Q: The target is bacterial ribosomal RNA large subunit methyltransferase H.

Target sequence: MDLGIISIGKLKSGPLQELQNDYKKRILKLGKNIGINDLQIKEGFISKKKSVNERKVEEGQFFEKNLNGENYNIFLDETGDQFNSLEISDLLSNKLQDSSKIDFFIGGPDGFEKETLNHSDKLISFGKVTWPHMLLRVMLLEQLYRGITIIKNHPYHRN

Starting binder: DDDDDDEDVDLMRMLVEVILRARDIDLNEEQIDILLERILKYDIDGAELWRRIVEMARRILRNQ

Backbone model:
């Protein structure tokens, strides 16, 4: 199984990039034993268009270029379902059995265009609290790692 | 295995520091140590983890 993260925003050198790299390393190290072979992170530019609608459309083109309808496509959106760590571990376990590729999509500061969201197989949310869009990627990686630790019964997750 | 546990705590500290900076919460090193200790004791997971980190951090600030 391969994992993908398709995200608007390029991380500069610093704490967020370090966290992204460290969690990616952990996911691949621990995930190899359960059949997670790769994790790709693709970064798009934040649109510089003046209007919200123009920015969403331009960023939508990046998502369309990287969308594969054969994959299980999950979008991080405020309207999505909140989740616990067991739900993440169940998602990973189920898709490992199917040999599916999972792609996670993270929008820019303005969110997704409605047409882009129509490509989703599932919408998830980190709750009602607004988080900086650049932080969402690291939050997702931490939850993926935690989901893998539950599958492996690793002490990182204490439940 | 022991190395993984130490690296997990260090990584969580870095994540907590990034979260606090994003929320404009200024804790000193001792207060961050207290926050990390509470995170490890508290049964928080999923999307709630980040919200609870911010709540606990604000509580620590109120008690200074």
């Amino acid at each position: 199984m391969d994992l993908g993260i398709i995200s608007i925003g390029k991380l500069k050198s610093g704490p967020l990039q370090e966290l992204q790299n460290d969690y990616k390393k952990r996911i691949l190290k621990l995930g190899k034993n359960i059949g997670i072979n790769d994790l790709q992170i693709k970064e798009g530019f934040i649109s510089k268009k003046k209007s919200v609608n123009e920015r969403k459309v331009e960023e939508g083109q990046f998502f369309e270029k990287n969308l594969n309808g054969e994959n299980y496509n999950i979008f991080l959106d405020e309207t999505g379902d909140q989740f616990n760590s067991l739900e993440i571990s169940d998602l990973l376990s189920n898709k490992l059995q199917d040999s599916s590729k999972i792609d996670f999509f993270i929008g820019g500061p303005d969110g997704f265009e409605k047409e882009t969201l129509n490509h989703s197989d599932k919408l998830i949310s980190f709750g009602k609290v607004t988080w900086p869009h650049m932080l969402l990627r690291v939050m997702l990686l931490e939850q993926l790692y935690r989901g893998i630790t539950i599958i492996k019964n690793h002490p990182y997750h204490r439940n | 295995d022991d190395d993984d546990d130490d690296e997990d705590v260090d990584l969580m500290r870095m994540l907590v520091e990034v979260i606090l900076r994003a929320r404009d919460i200024d804790l000193n090193e001792e207060q961050i140590d207290i926050l990390l200790e509470r995170i490890l004791k508290y049964d928080i997971d999923g999307a709630e983890l980040w919200r609870r980190i911010v709540e606990m951090a604000r509580r620590i600030l109120r008690n200074q």

All structures and effects on binding here are computed, not measured. Does Glu7Tyr + Trp50Ile make this a better binder?

A: No, a worse one, by prediction. In the starting design, Glu7 forms a salt bridge with target Arg26, and Trp50 rests against target Phe126, Trp131, Met139 and Glu142. The variant cannot be placed reliably, so its contacts are unknown. The start remains the reference, the design to beat.

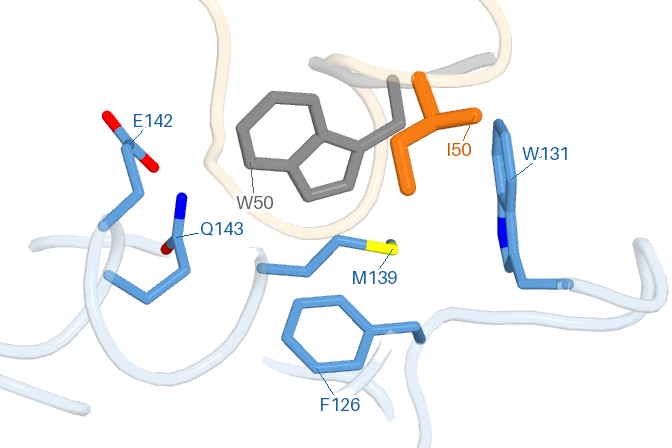
Trp50Ile, overlaid on the earlier pose, near target Phe126, Trp131 and Met139, with the old side chain gray, the new orange and target residues blue. Dashes in these pictures mark polar contacts in a single prediction; the text goes by what most predictions agree on, which may be fewer bonds.

Q: Would Glu7Asp + Arg23Lys be a gain or a loss for binding?

A: Neither, as modelled. In the binder's first helix, the shorter Asp7 loses the salt bridge to target Arg26 but keeps a backbone hydrogen bond. Lys23, like arginine, hydrogen-bonds to the backbone of target Thr130 and lies against Trp131.

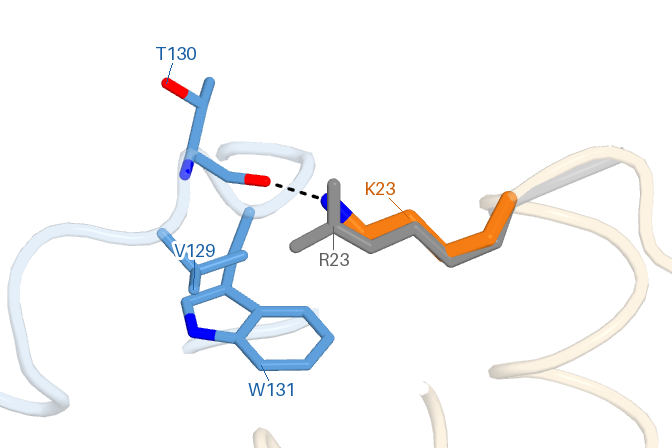
Arg23Lys beside target Thr130 and Trp131.

Q: Would Met14Arg hurt how the binder sticks?

A: No, it is predicted to help greatly. Arg14, in the first helix, keeps methionine's contact with target Leu19 and adds a salt bridge to Asp22. Arginine probably suits this spot because its hydrocarbon stem covers the leucine while its charged tip reaches the acid. This becomes the reference.

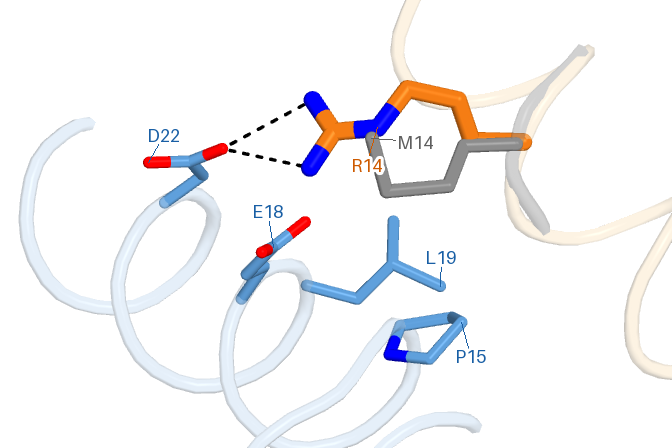
Met14Arg beside target Leu19 and Asp22.

Q: Does Glu7Gln + Glu48Asn + Arg51Tyr improve the binder?

A: No, predicted binding is about the same. Gln7 trades the salt bridge with target Arg26 for a hydrogen bond. In the third helix, Asn48 only grazes target Gln82, as glutamate does, while Tyr51 gains contact with target Val129. The reference stays.

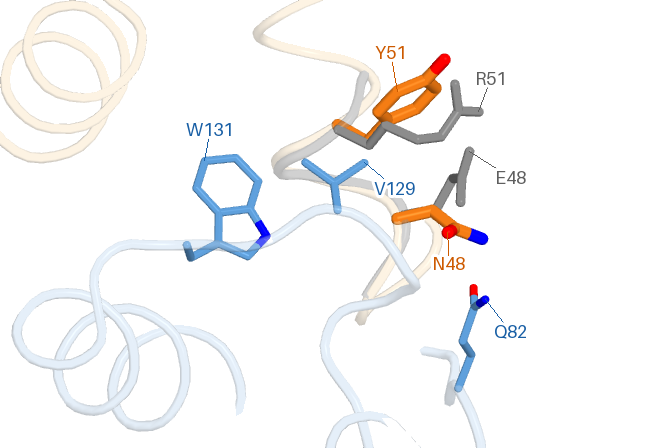
Arg51Tyr and Glu48Asn near target Gln82, Val129 and Trp131.

Q: Is Leu11Val + Leu15Gln + Asp45Ala a gain or a loss?

A: A large predicted loss. In the reference, the two first-helix leucines together cover target Leu19, Asp22, Tyr23, Arg26 and Glu142, while loop residue Asp45 touches target Ser85. The variant has no dependable placement. Shrinking one leucine and making the other polar may spoil a hydrophobic patch, though Asp45Ala could contribute.

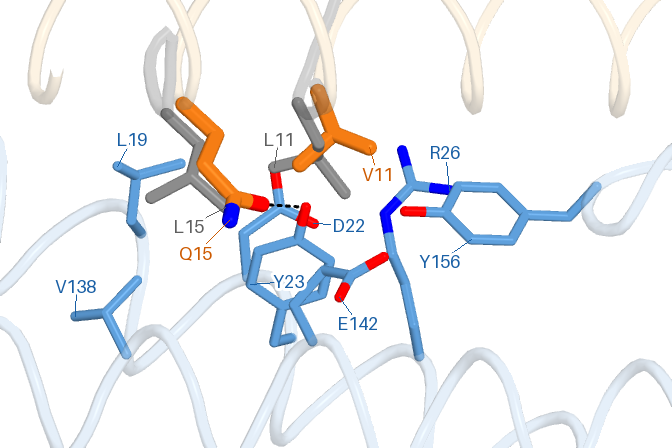
Leu15Gln and Leu11Val near target Leu19, Tyr23 and Glu142.

Q: Would Asp8Glu + Ala47Tyr + Trp50Ile hurt binding?

A: Yes, it's predicted to hurt badly. In the first helix, Glu8 loses aspartate's salt bridge to target Arg26 and hydrogen bond to Tyr145, suggesting that length matters as well as charge. Tyr47, in the loop, adds packing against target Phe83, but Ile50 gives up target Phe126 and Glu142. The blame can't be assigned to one mutation.

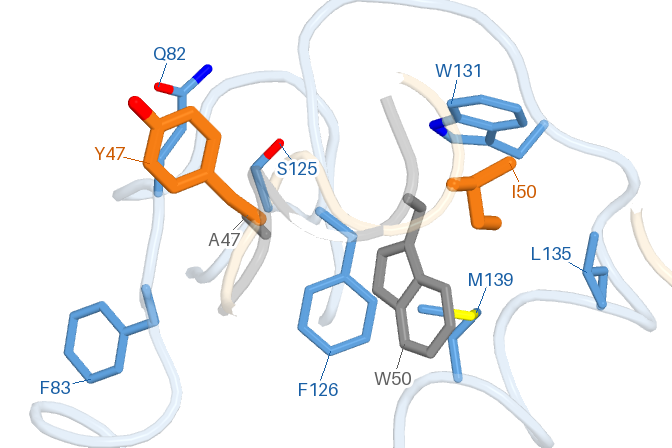
Ala47Tyr and Trp50Ile near target Phe83, Phe126 and Trp131.

Q: Does Met12Trp + Ala47Leu make a better binder?

A: No, it is modelled as worse. Trp12, in the first helix, keeps contact with target Glu142 but loses Tyr156. Leu47 reaches further than alanine, to target Ser125 and Gln143, while binder Trp50 leaves target Phe126. Extra contact need not mean a better fit.

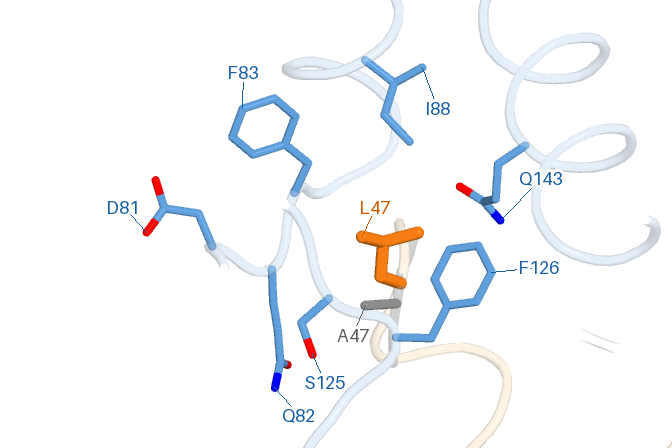
Ala47Leu among target Phe83, Ser125, Phe126 and Gln143.

Q: Would Asp4Met + Ala22Ser + Ala47Ser be a gain or a loss?

A: A predicted gain, and the new reference. Ser47 stays small while adding hydrogen bonds to target Gln82 and the Phe83 backbone. Near the binder's N-terminus, Met4 exchanges salt bridges with target Arg26 and Lys29 for contact with Tyr156, and binder Asp5 now pairs with that arginine. Ser22 only skims the target. The new hydrogen bonds are a plausible cause, but this round doesn't isolate them.

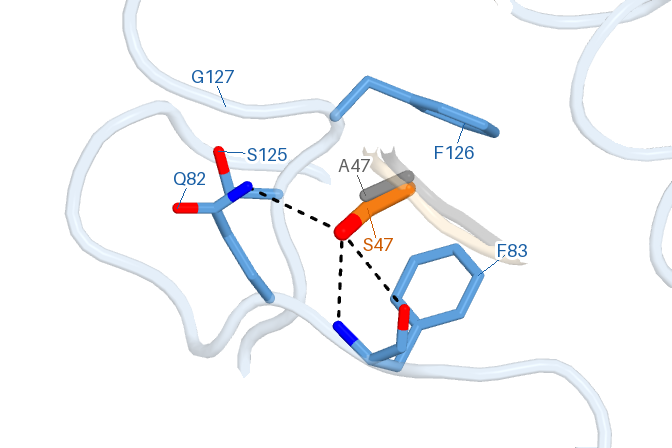
Ala47Ser beside target Gln82, Phe83 and Phe126.

Q: Would Asp1Ser + Glu48Ser weaken binding?

A: No, no real effect is expected. Binder position 1 makes no lasting contact either way. Ser48 drops glutamate's hydrogen bond to target Gln82, and binder Ser47 loses its own, so bonding to that glutamine seems dispensable.

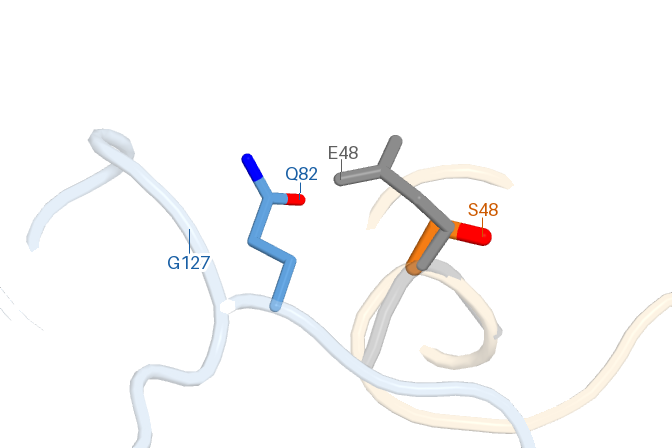
Glu48Ser near target Gln82 and Gly127.

Q: Does Lys41Asp make it a better binder?

A: No, it's predicted to be no different. Neither residue at this second-helix position holds onto the target, which probably explains why reversing the charge matters so little.

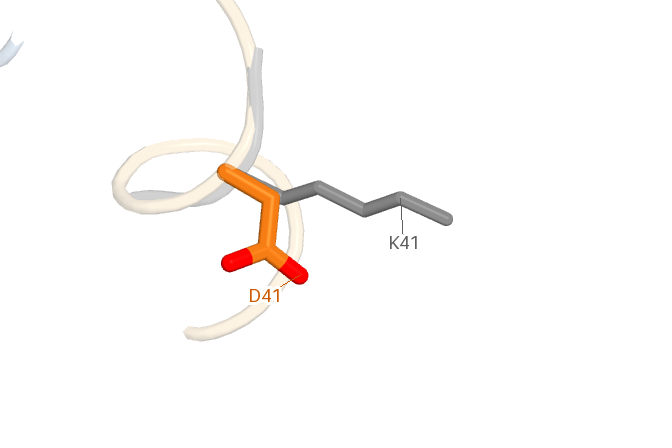
Lys41Asp, with no target residue close enough to draw.

Q: Is Asp8Leu + Leu49Asn a gain or a loss?

A: A large loss, as computed. Leu8 still lies against target Tyr145 and Tyr156, but cannot make aspartate's salt bridge to Arg26 or hydrogen bonds to Tyr145 and His154. Losing that polar network would also explain the Asp8Glu round. Binder position 49 hardly meets the target, though asparagine there might unsettle the third helix.

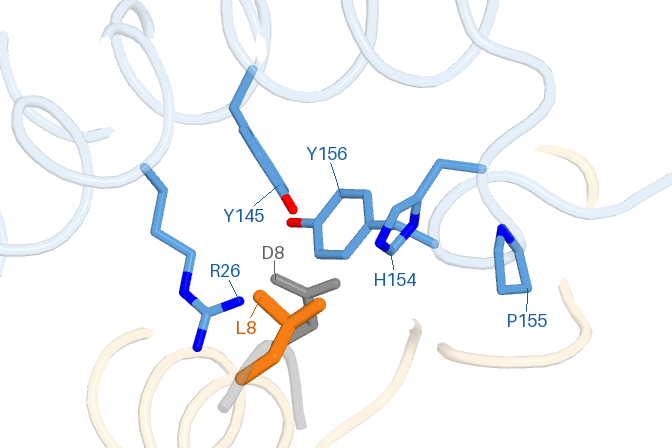
Asp8Leu among target Arg26, Tyr145, His154 and Tyr156.

Q: Would Met4Phe + Arg14Met + Val18Ile hurt how it sticks?

A: Yes, it's predicted to hurt. Phe4 loses contact with target Tyr156, and Met14 lacks the salt bridge to target Asp22, although Ile18 spreads from target Leu19 onto Pro15 and Leu16. Removing Arg14 is the likeliest cause, given its effect when introduced alone.

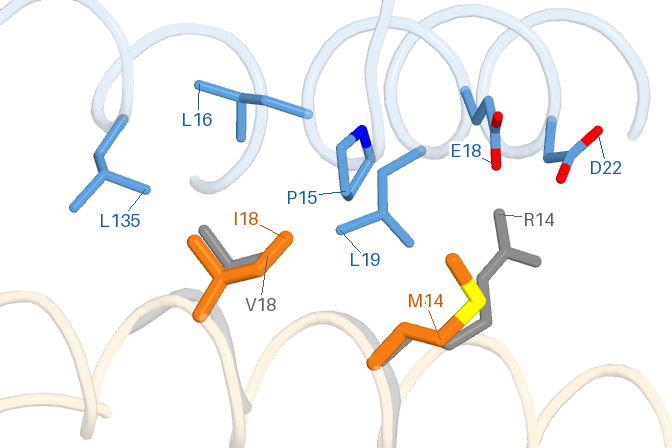
Val18Ile and Arg14Met near target Leu16, Leu19 and Asp22.

Q: Does Glu7Asp + Ser47Leu improve on the reference?

A: No, predicted binding is worse. Asp7 loses the salt bridge to target Arg26. Leu47 reaches target Gln143 but sacrifices serine's side-chain hydrogen bonds. Since Glu7Asp also appears in a neutral round and Leu47 in another losing one, suspicion falls on the leucine.

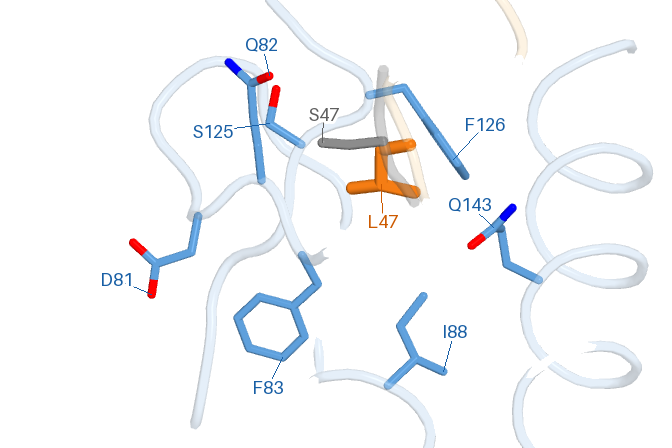
Ser47Leu among target Gln82, Phe83, Phe126 and Gln143.

Q: Would Arg23Gln be a gain or a loss?

A: Neither one, by prediction. Gln23 stays against target Trp131 but loses the hydrogen bond to the Thr130 backbone, so that bond appears to contribute little.

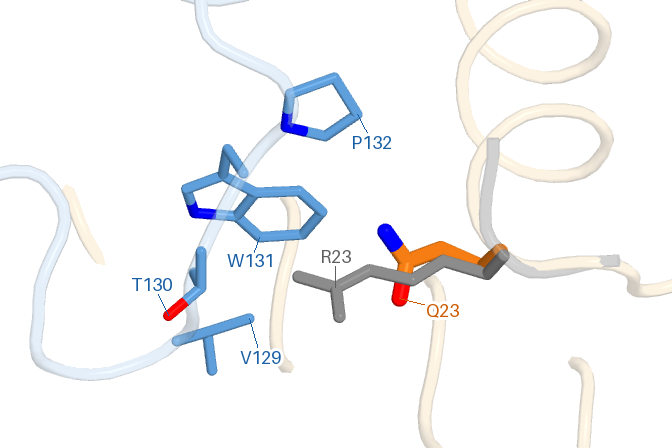
Arg23Gln beside target Thr130 and Trp131.

Q: Would Trp50Gly + Arg51Glu hurt binding?

A: No, it's actually predicted to help, and becomes the reference. Gly50 only brushes target Trp131 and Met139, while Glu51 keeps arginine's contact with target Val129 and adds Trp131. Binder Val18 and Ser22 gain target Leu16 and Pro132 respectively, as binder Leu15 loses some packing. The binder may settle differently, but the contacts don't really explain the gain.

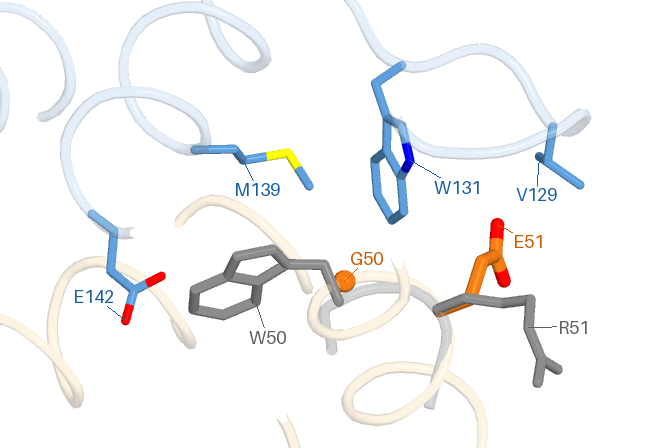
Trp50Gly and Arg51Glu near target Val129, Trp131 and Met139.

Q: Does Val18Ala + Lys41Asp make a better binder?

A: No, it is modelled as much the same. Ala18 surrenders most of valine's contact with target Leu16 and Leu19, apparently at little cost, and Asp41 has no stable target partner.

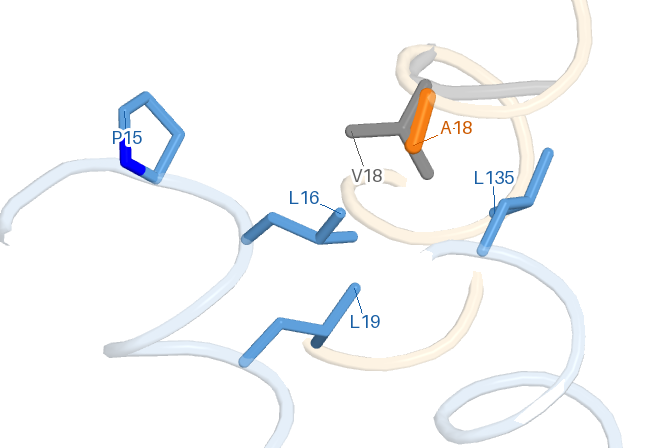
Val18Ala near target Leu16, Leu19 and Leu135.

Q: Is Asp1Ala + Glu7Ile + Ile44Gln a gain or a loss?

A: Neither, in the predictions. Ile7 still leans on target Arg26 without the salt bridge, again suggesting that this charge is optional. Ala1 makes no steady contact, and Gln44, in the loop, only grazes the target around Ser85.

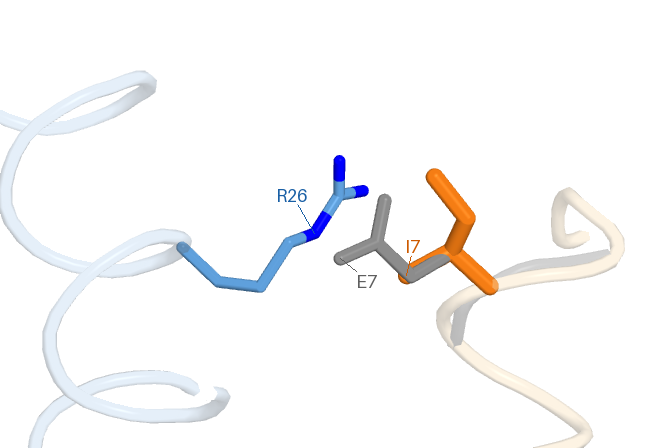
Glu7Ile beside target Arg26.

Q: Which design comes out best overall?

A: The one carrying Asp4Met + Met14Arg + Ala22Ser + Ala47Ser + Trp50Gly + Arg51Glu. It is predicted to bind far better than the start, with a confidently modelled interface.

Its sequence: DDDMDDEDVDLMRRLVEVILRSRDIDLNEEQIDILLERILKYDIDGSELGERIVEMARRILRNQ

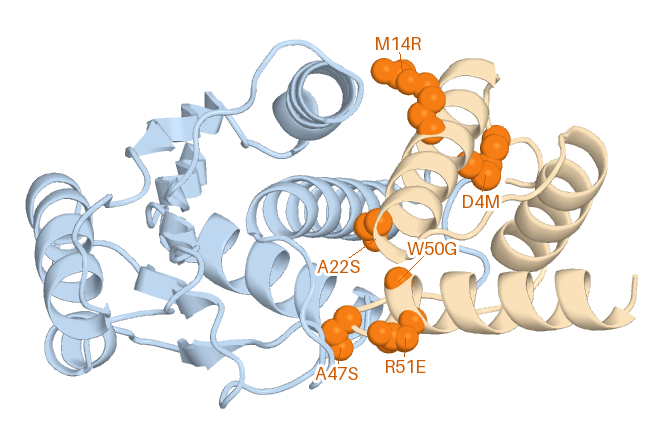
The final complex, with the target pale blue, the binder pale orange and side chains that differ from the start as orange spheres.

Q: What does this target want from a binder?

A: Most clearly, the predictions favor arginine at binder position 14, spanning target Leu19 and Asp22. On evidence from combined mutations, they also favor a short, acidic Asp8 facing target Arg26, Tyr145 and His154, leucines at binder positions 11 and 15, and a small residue such as serine at 47, whose backbone pairs with target Phe83. Near target Trp131, they prefer binder Gly50 with Glu51 to the original pair.

They disfavor replacing binder Asp8 or Arg14, and bulky residues at 47. Isoleucine at 50 and replacements for the two leucines appear only in losing combinations. Binder positions 1, 7, 18, 23, 41, 44 and 48 each accept some substitutions with little predicted effect.